# Mutating a minibinder against a nucleotidyl transferase domain

A tyrosine on a helix rich in arginines is the landmark of this site, which extends across to a patch of aspartates. The target is a polymerase nucleotidyl transferase domain-containing protein from unclassified Bacteroidota, possibly just one domain of it.

Target sequence: MISQSQINDVISKIVTYYKPEKILLFGSYANGTATEDSDLDLLVVKNSDLPRYKRALELRRYLRPFKFLFPIDLLVFTNEELVNQSTSSFSFANDVLSTCKIVYEKK

Starting 64-residue minibinder: RREFEALRREMLRIFNRARAAGYSDAELREVYEEFAEEFDEAFRKGNPAGIARLLRRMARILGL

Computed backbone of the complex, before any changes:
């Protein structure tokens, strides 16, 4: 399983090199059901003019030099996207927001 | 094996959904290429669970 120390290291690298507004932990590590086969699921909030899929690719490229040896699932939403998605009872963003842990928030 | 056939069908389903959502072939290739080394490693190791997780990550990145 991925340790809390490993999770903190990923968060620190994202904060330092990507400079997001917020990072949310979701999925099995957020709800306490993680197993040896679980991904670390992170939703990163950063305003950007890039399309959503390019934001995810950009963040993966920033993290690649650190060669984390465990599976990390990274998504990058803007604040506007979170607001627009949170109005649907079945949206992915609404599910994340209702069950997540905020692990970083820019002041 | 049946597991790999099911994963191939899931990949095709994801790409078809992405095209219907307006992604070009060039955009889909860009996303696939980002994961290409991880797919190659999972296939080489005979890891169908790893392939399934990579497909889920791709679908999430594409907003599907």
């Amino acid at each position: 399983m991925i340790s809390q120390s490993q999770i903190n290291d990923v968060i620190s690298k994202i904060v330092t090199y990507y400079k997001p507004e917020k990072i949310l932990l979701f999925g099995s590590y957020a709800n306490g059901t993680a197993t040896e086969d679980s991904d670390l699921d992170l939703l990163v909030v950063k305003n950007s003019d890039l399309p959503r899929y390019k934001r995810a690719l950009e963040l993966r490229r920033y993290l690649r030099p650190f060669k984390f040896l465990f599976p990390i699932d990274l998504l990058v939403f803007t604040n506007e996207e979170l607001v627009n998605q949170s109005t649907s009872s079945f949206s992915f963003a609404n599910d994340v927001l209702s069950t997540c842990k905020i692990v970083y928030e820019k002041k | 094996r049946r597991e790999f056939e099911a994963l191939r069908r899931e990949m095709l389903r994801i790409f078809n959904r992405a095209r219907a959502a307006g992604y070009s072939d060039a955009e889909l290739r860009e996303v696939y290429e980002e994961f290409a080394e991880e797919f190659d490693e999972a296939f080489r190791k005979g890891n169908p669970a790893g392939i399934a997780r990579l497909l889920r990550r791709m679908a999430r990145i594409l907003g599907l």

All structures and binding effects here are computed estimates that only experiments could confirm.

Binder helix 2 lays glutamates against the target's Lys54, Arg60, Arg61 and Arg64, while helix 3 presents arginines to the target's Asp39, Asp41 and Asp73. Each variant mutates the current lead, initially the starting design, and is compared with it.

## Phenylalanine in place of Tyr23

With phenylalanine in place of Tyr23, predicted binding is essentially unchanged. Either ring packs from this binder loop against the target's Tyr53, so the hydroxyl appears dispensable. The starting design remains the current lead.

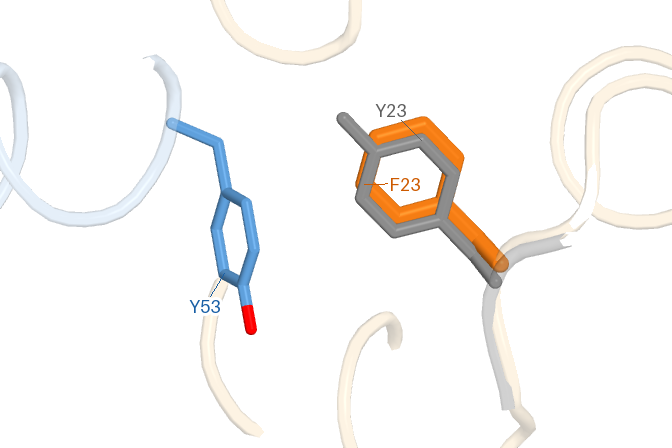
Phenylalanine (orange) in place of binder Tyr23 (gray), beside target Tyr53 (blue). In every panel, a dashed line is a polar contact in that particular model; the text follows the consensus of the predictions, so the two can differ.

## Glutamine in place of Glu38

Glutamine in place of Glu38, on helix 2, leaves predicted binding about the same. The glutamate forms a salt bridge with the target's Arg60, which the neutral amide only grazes. That charge pair seems to add little, and the mutation is not kept.

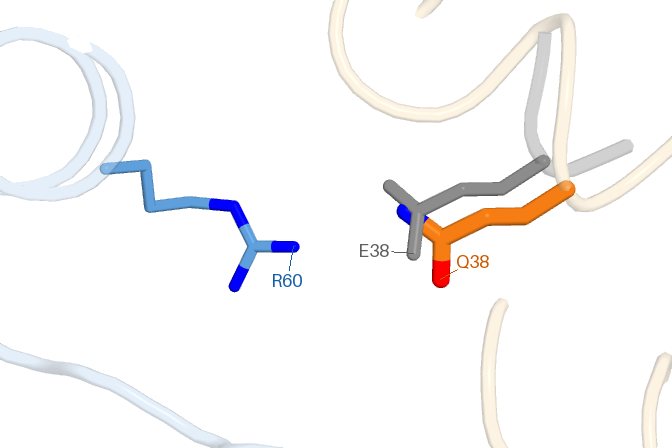
Glutamine in place of binder Glu38, near target Arg60.

## Methionine in place of Arg57

Methionine in place of Arg57, on helix 3, makes predicted binding stronger. The arginine pairs with the target's Asp39 but also sits close to the positive charge of the target's Arg60. Methionine gives up the salt bridge, keeps the packing on target Pro71 and Asp73, and reaches Ile72. Relief from repulsion and added nonpolar contact plausibly explain the gain.

Elsewhere, binder Arg53 settles against target Pro71, and binder Glu34 loses its salt bridge to target Arg60. This variant becomes the current lead.

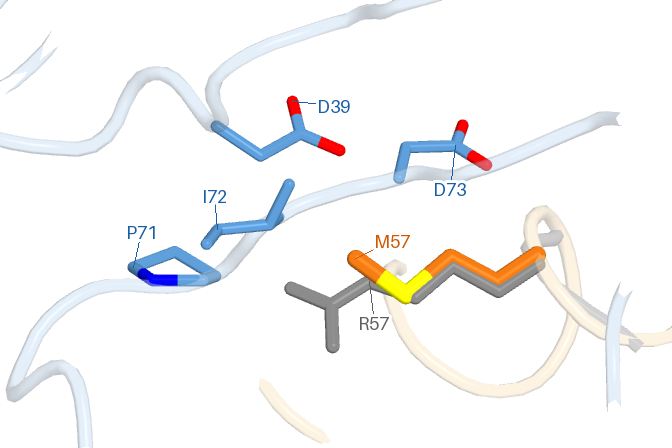
Methionine in place of binder Arg57, with target Asp39, Pro71, Ile72 and Asp73.

## Alanine, leucine and glutamine at 27, 34 and 61

This variant has alanine in place of Glu27, leucine in place of Glu34 and glutamine in place of Ile61. Predicted binding is far weaker, with no reliable placement of the binder.

In the current lead, Glu27 hydrogen-bonds to the target's Tyr53, Glu34 pairs with its Arg61 and Arg64, and Ile61 packs on its Tyr53 and Ala56. The mutations remove acidic groups and make a nonpolar contact polar, but their shares of the loss cannot be separated. All are dropped.

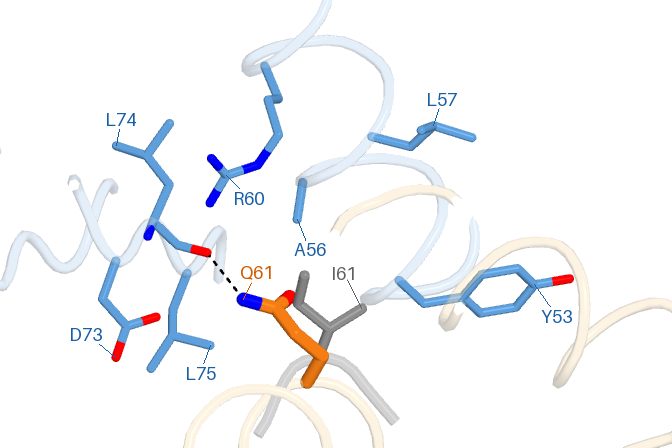
Glutamine in place of binder Ile61, near target Tyr53, Ala56, Leu57 and Arg60.

## Serines at 23 and 34, phenylalanine at 61

Serine in place of Tyr23, serine in place of Glu34 and phenylalanine in place of Ile61 together give much weaker predicted binding. The modelled complex is too uncertain to interpret. The serines remove a ring from the target's Tyr53 and a charge from its arginines, while phenylalanine may crowd its Ala56. Any of these could be responsible, and the current lead stands.

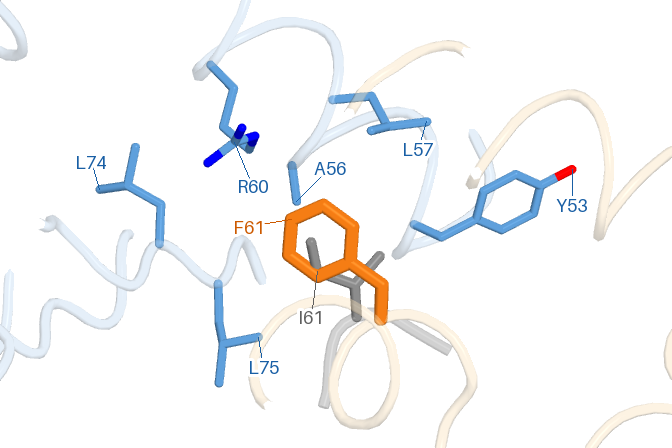
Phenylalanine in place of binder Ile61, near target Tyr53, Ala56, Leu57 and Arg60.

## Tryptophan in place of Phe35

Predicted binding is weaker with tryptophan in place of Phe35. This helix 2 phenylalanine packs on the target's Arg60, and tryptophan keeps that contact while also reaching its Leu57. The contacts alone do not explain the loss, though the larger ring may fit awkwardly. Phe35 stays.

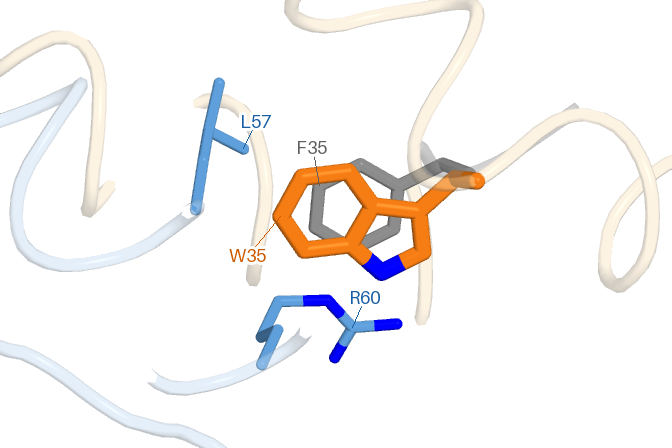
Tryptophan in place of binder Phe35, against target Leu57 and Arg60.

## Leucine, glutamine and asparagine at 23, 35 and 57

With leucine in place of Tyr23, glutamine in place of Phe35 and asparagine in place of Met57, predicted binding is far weaker. No dependable binding arrangement emerges. The variant removes the rings that rest on the target's Tyr53 and Arg60, and puts a short polar group by its Pro71 and Ile72. Lost packing is a likely cause, although no single mutation can be blamed. None is kept.

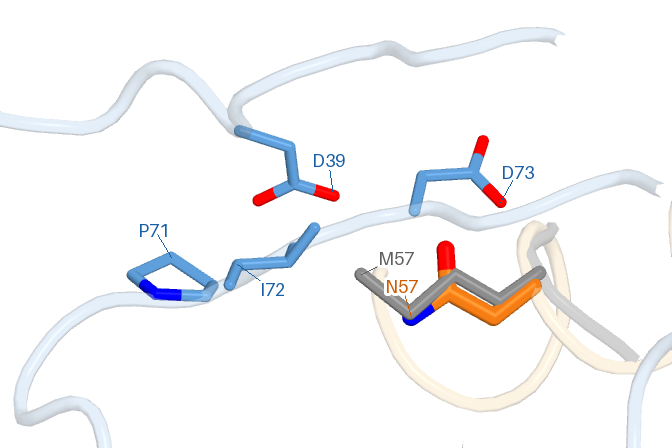
Asparagine in place of binder Met57, with target Asp39, Pro71, Ile72 and Asp73.

## Phenylalanine in place of Tyr23, alongside Met57

Phenylalanine in place of Tyr23, now in the Met57 design, makes no real difference to predicted binding. The ring still packs on the target's Tyr53, and the current lead keeps its tyrosine.

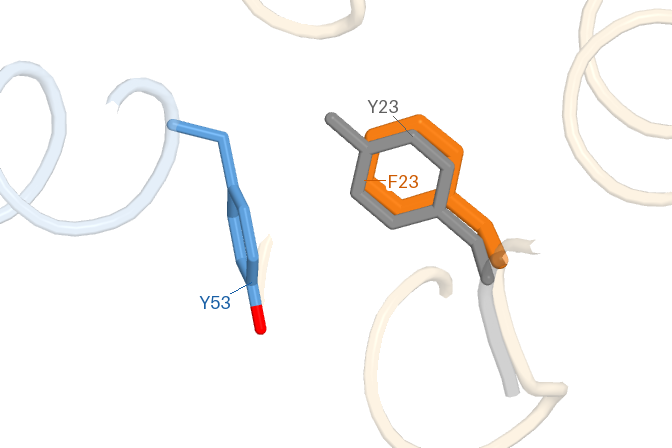
Phenylalanine in place of binder Tyr23, next to target Tyr53.

## Lysine in place of Arg53

Predicted binding holds steady with lysine in place of Arg53, on helix 3. The arginine packs on the target's Asp39 and Pro71, whereas lysine hydrogen-bonds to the backbone of its Asp37. This acidic loop seems to accept either positive side chain. Arg53 is retained.

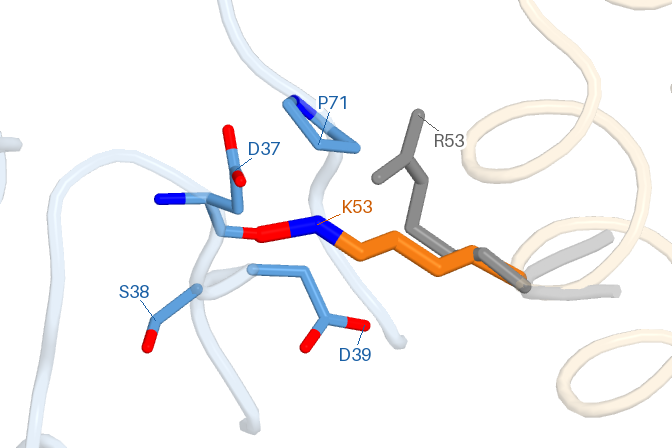
Lysine in place of binder Arg53, with target Asp37, Ser38, Asp39 and Pro71.

## Leucine in place of Arg60

Leucine in place of the binder's Arg60 yields weaker predicted binding, and the binder's position becomes uncertain. This helix 3 arginine forms salt bridges with the target's Asp41 and Asp73 and packs on its Leu75. Leucine has neither the reach nor the charge to pair with those aspartates, which probably accounts for the loss. The arginine stays.

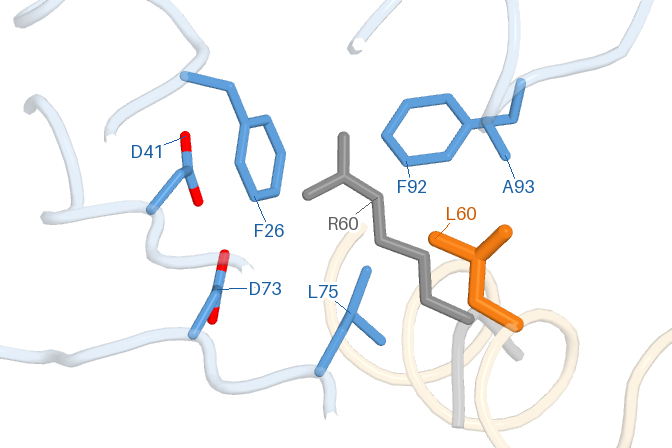
Leucine in place of binder Arg60, near target Asp41, Asp73, Leu75 and Phe92.

## Isoleucine in place of Glu27

Isoleucine in place of Glu27, on helix 2, has little effect on predicted binding. It still packs on the target's Tyr53 but cannot make the glutamate's hydrogen bond, suggesting that the bond is optional. The current lead is unchanged.

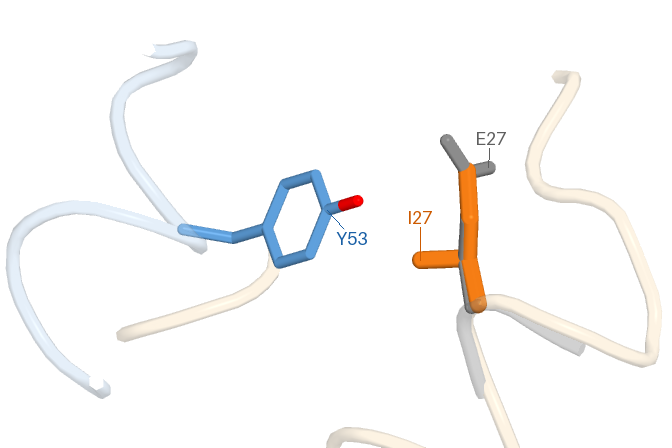
Isoleucine in place of binder Glu27, against target Tyr53.

## Aspartate in place of Glu33

With aspartate in place of Glu33, predicted binding stays level. Neither residue makes lasting contact with the target from this helix 2 position, and the charge is the same. The mutation is set aside.

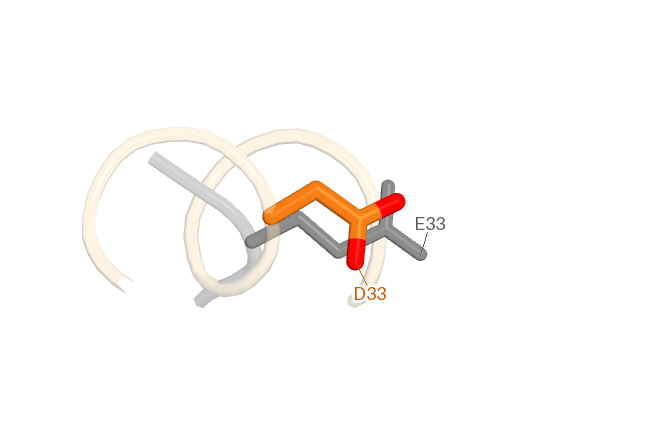
Aspartate in place of binder Glu33, with no target residue close enough to show.

## Aspartate in place of Glu27

Aspartate in place of Glu27 leaves predicted binding much as it is. The shorter acid preserves both the hydrogen bond and the packing with the target's Tyr53. Together with the isoleucine result, this suggests a tolerant position. Glu27 remains.

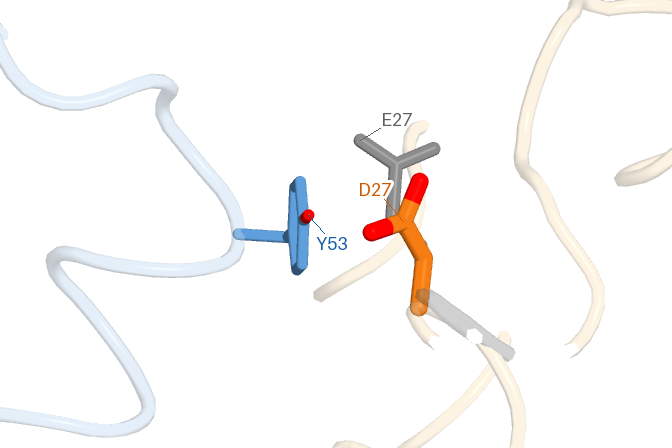
Aspartate in place of binder Glu27, beside target Tyr53.

## Aspartate in place of Glu34

Aspartate in place of Glu34 makes predicted binding far stronger. Both acids pack on the target's Leu57. The glutamate pairs with target Arg61 and Arg64, whereas aspartate pairs with Arg60 and Arg64, and its backbone also hydrogen-bonds to Arg64.

The charge is unchanged, so geometry is the likely explanation: the shorter side chain may let helix 2 sit more snugly against the arginines. This variant becomes the current lead.

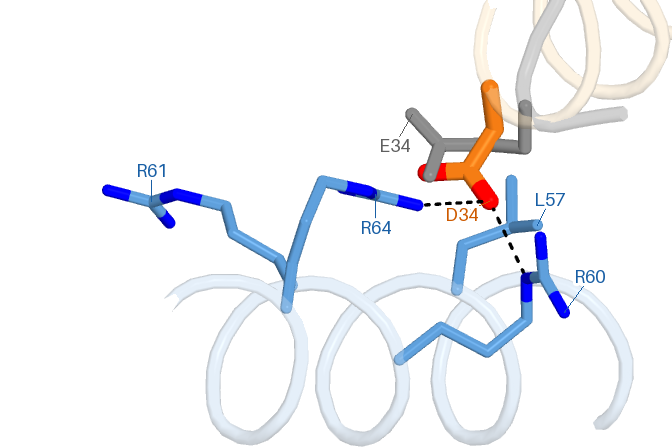
Aspartate in place of binder Glu34, with target Leu57, Arg60, Arg61 and Arg64.

## Phenylalanine in place of Tyr23, alongside Asp34

In the Asp34 design, phenylalanine in place of Tyr23 leaves predicted binding about where it is. Packing on the target's Tyr53 persists without the hydroxyl, and the mutation is not adopted.

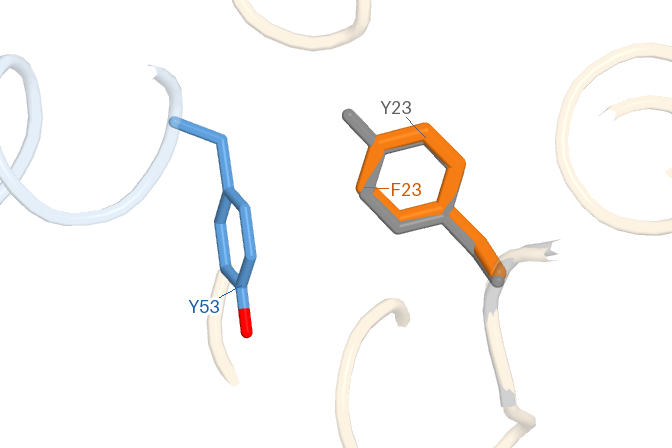
Phenylalanine in place of binder Tyr23, facing target Tyr53.

## Tyrosine in place of Ile61

Predicted binding is much weaker with tyrosine in place of Ile61, and the binder has no well-defined position. From helix 3, isoleucine packs against the target's Tyr53 and Ala56, where a long, rigid ring probably lacks room. The earlier combinations with phenylalanine or glutamine here are consistent with a need for a compact nonpolar residue, though only this variant isolates the position. Ile61 stays.

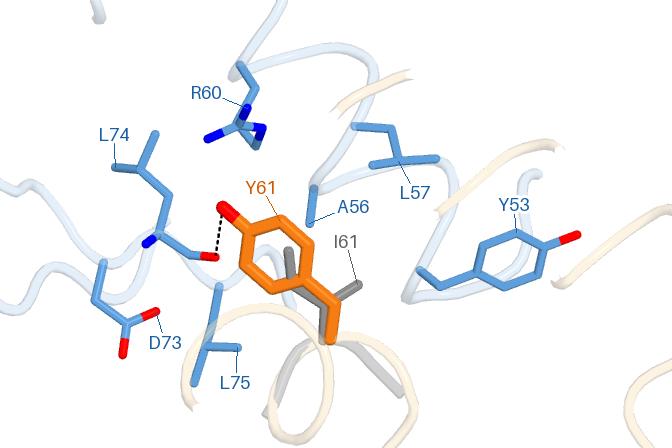
Tyrosine in place of binder Ile61, near target Tyr53, Ala56, Leu57 and Arg60.

## Serine, arginine and phenylalanine at 1, 6 and 23

Serine in place of Arg1, arginine in place of Ala6 and phenylalanine in place of Tyr23 together give stronger predicted binding. Binder positions 1 and 6, at the N-terminus and in helix 1, make no persistent target contact before or after. Phe23 packs on the target's Tyr53 as tyrosine does, and alone it has made no difference. The contacts therefore do not explain the gain, which belongs to the combination. All three mutations are kept.

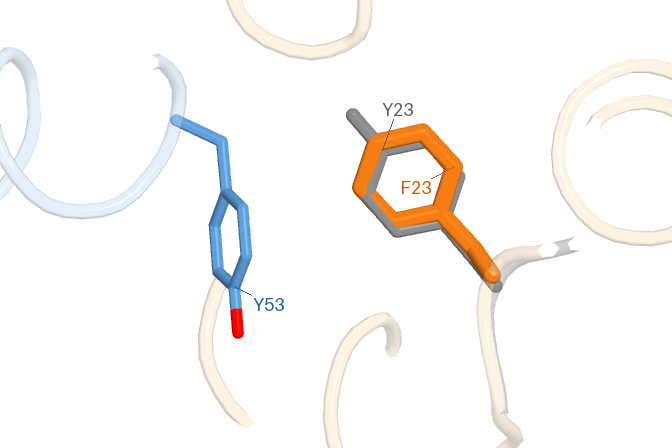
Phenylalanine in place of binder Tyr23, packed on target Tyr53.

## What this target wants from a binder

The best design carries Ser1, Arg6, Phe23, Asp34 and Met57. Its predicted binding is far stronger than the starting design's, and its interface is modelled with confidence.

Final sequence: SREFERLRREMLRIFNRARAAGFSDAELREVYEDFAEEFDEAFRKGNPAGIARLLRMMARILGL

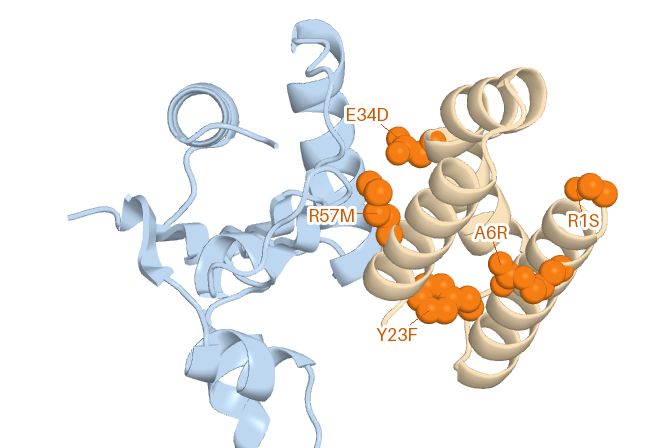
The final complex, with the target pale blue, the binder pale orange and side chains that differ from the start as orange spheres.

Around the target's Tyr53, the predictions favor close packing: an aromatic ring at binder position 23, supported by Val31, and the compact Ile61, which also meets target Ala56. Binder position 27 accepts either acid or isoleucine.

Against the target's basic helix, they favor aspartate at binder position 34, which in the final model pairs with target Arg60, Arg61 and Arg64. Binder Glu30 pairs with target Lys54 and binder Phe35 rests on target Arg60, while the charge at binder position 38 appears optional.

At the acidic patch, they favor arginine at binder position 60, facing target Asp41 and Asp73, with uncharged methionine nearby at 57. Binder Arg53 and Arg56 pair with target Asp39 in the final model.

The predictions argue against a positive charge at binder position 57, tryptophan at 35, leucine at 60, tyrosine at 61, and stripping away several packing or charged contacts at once.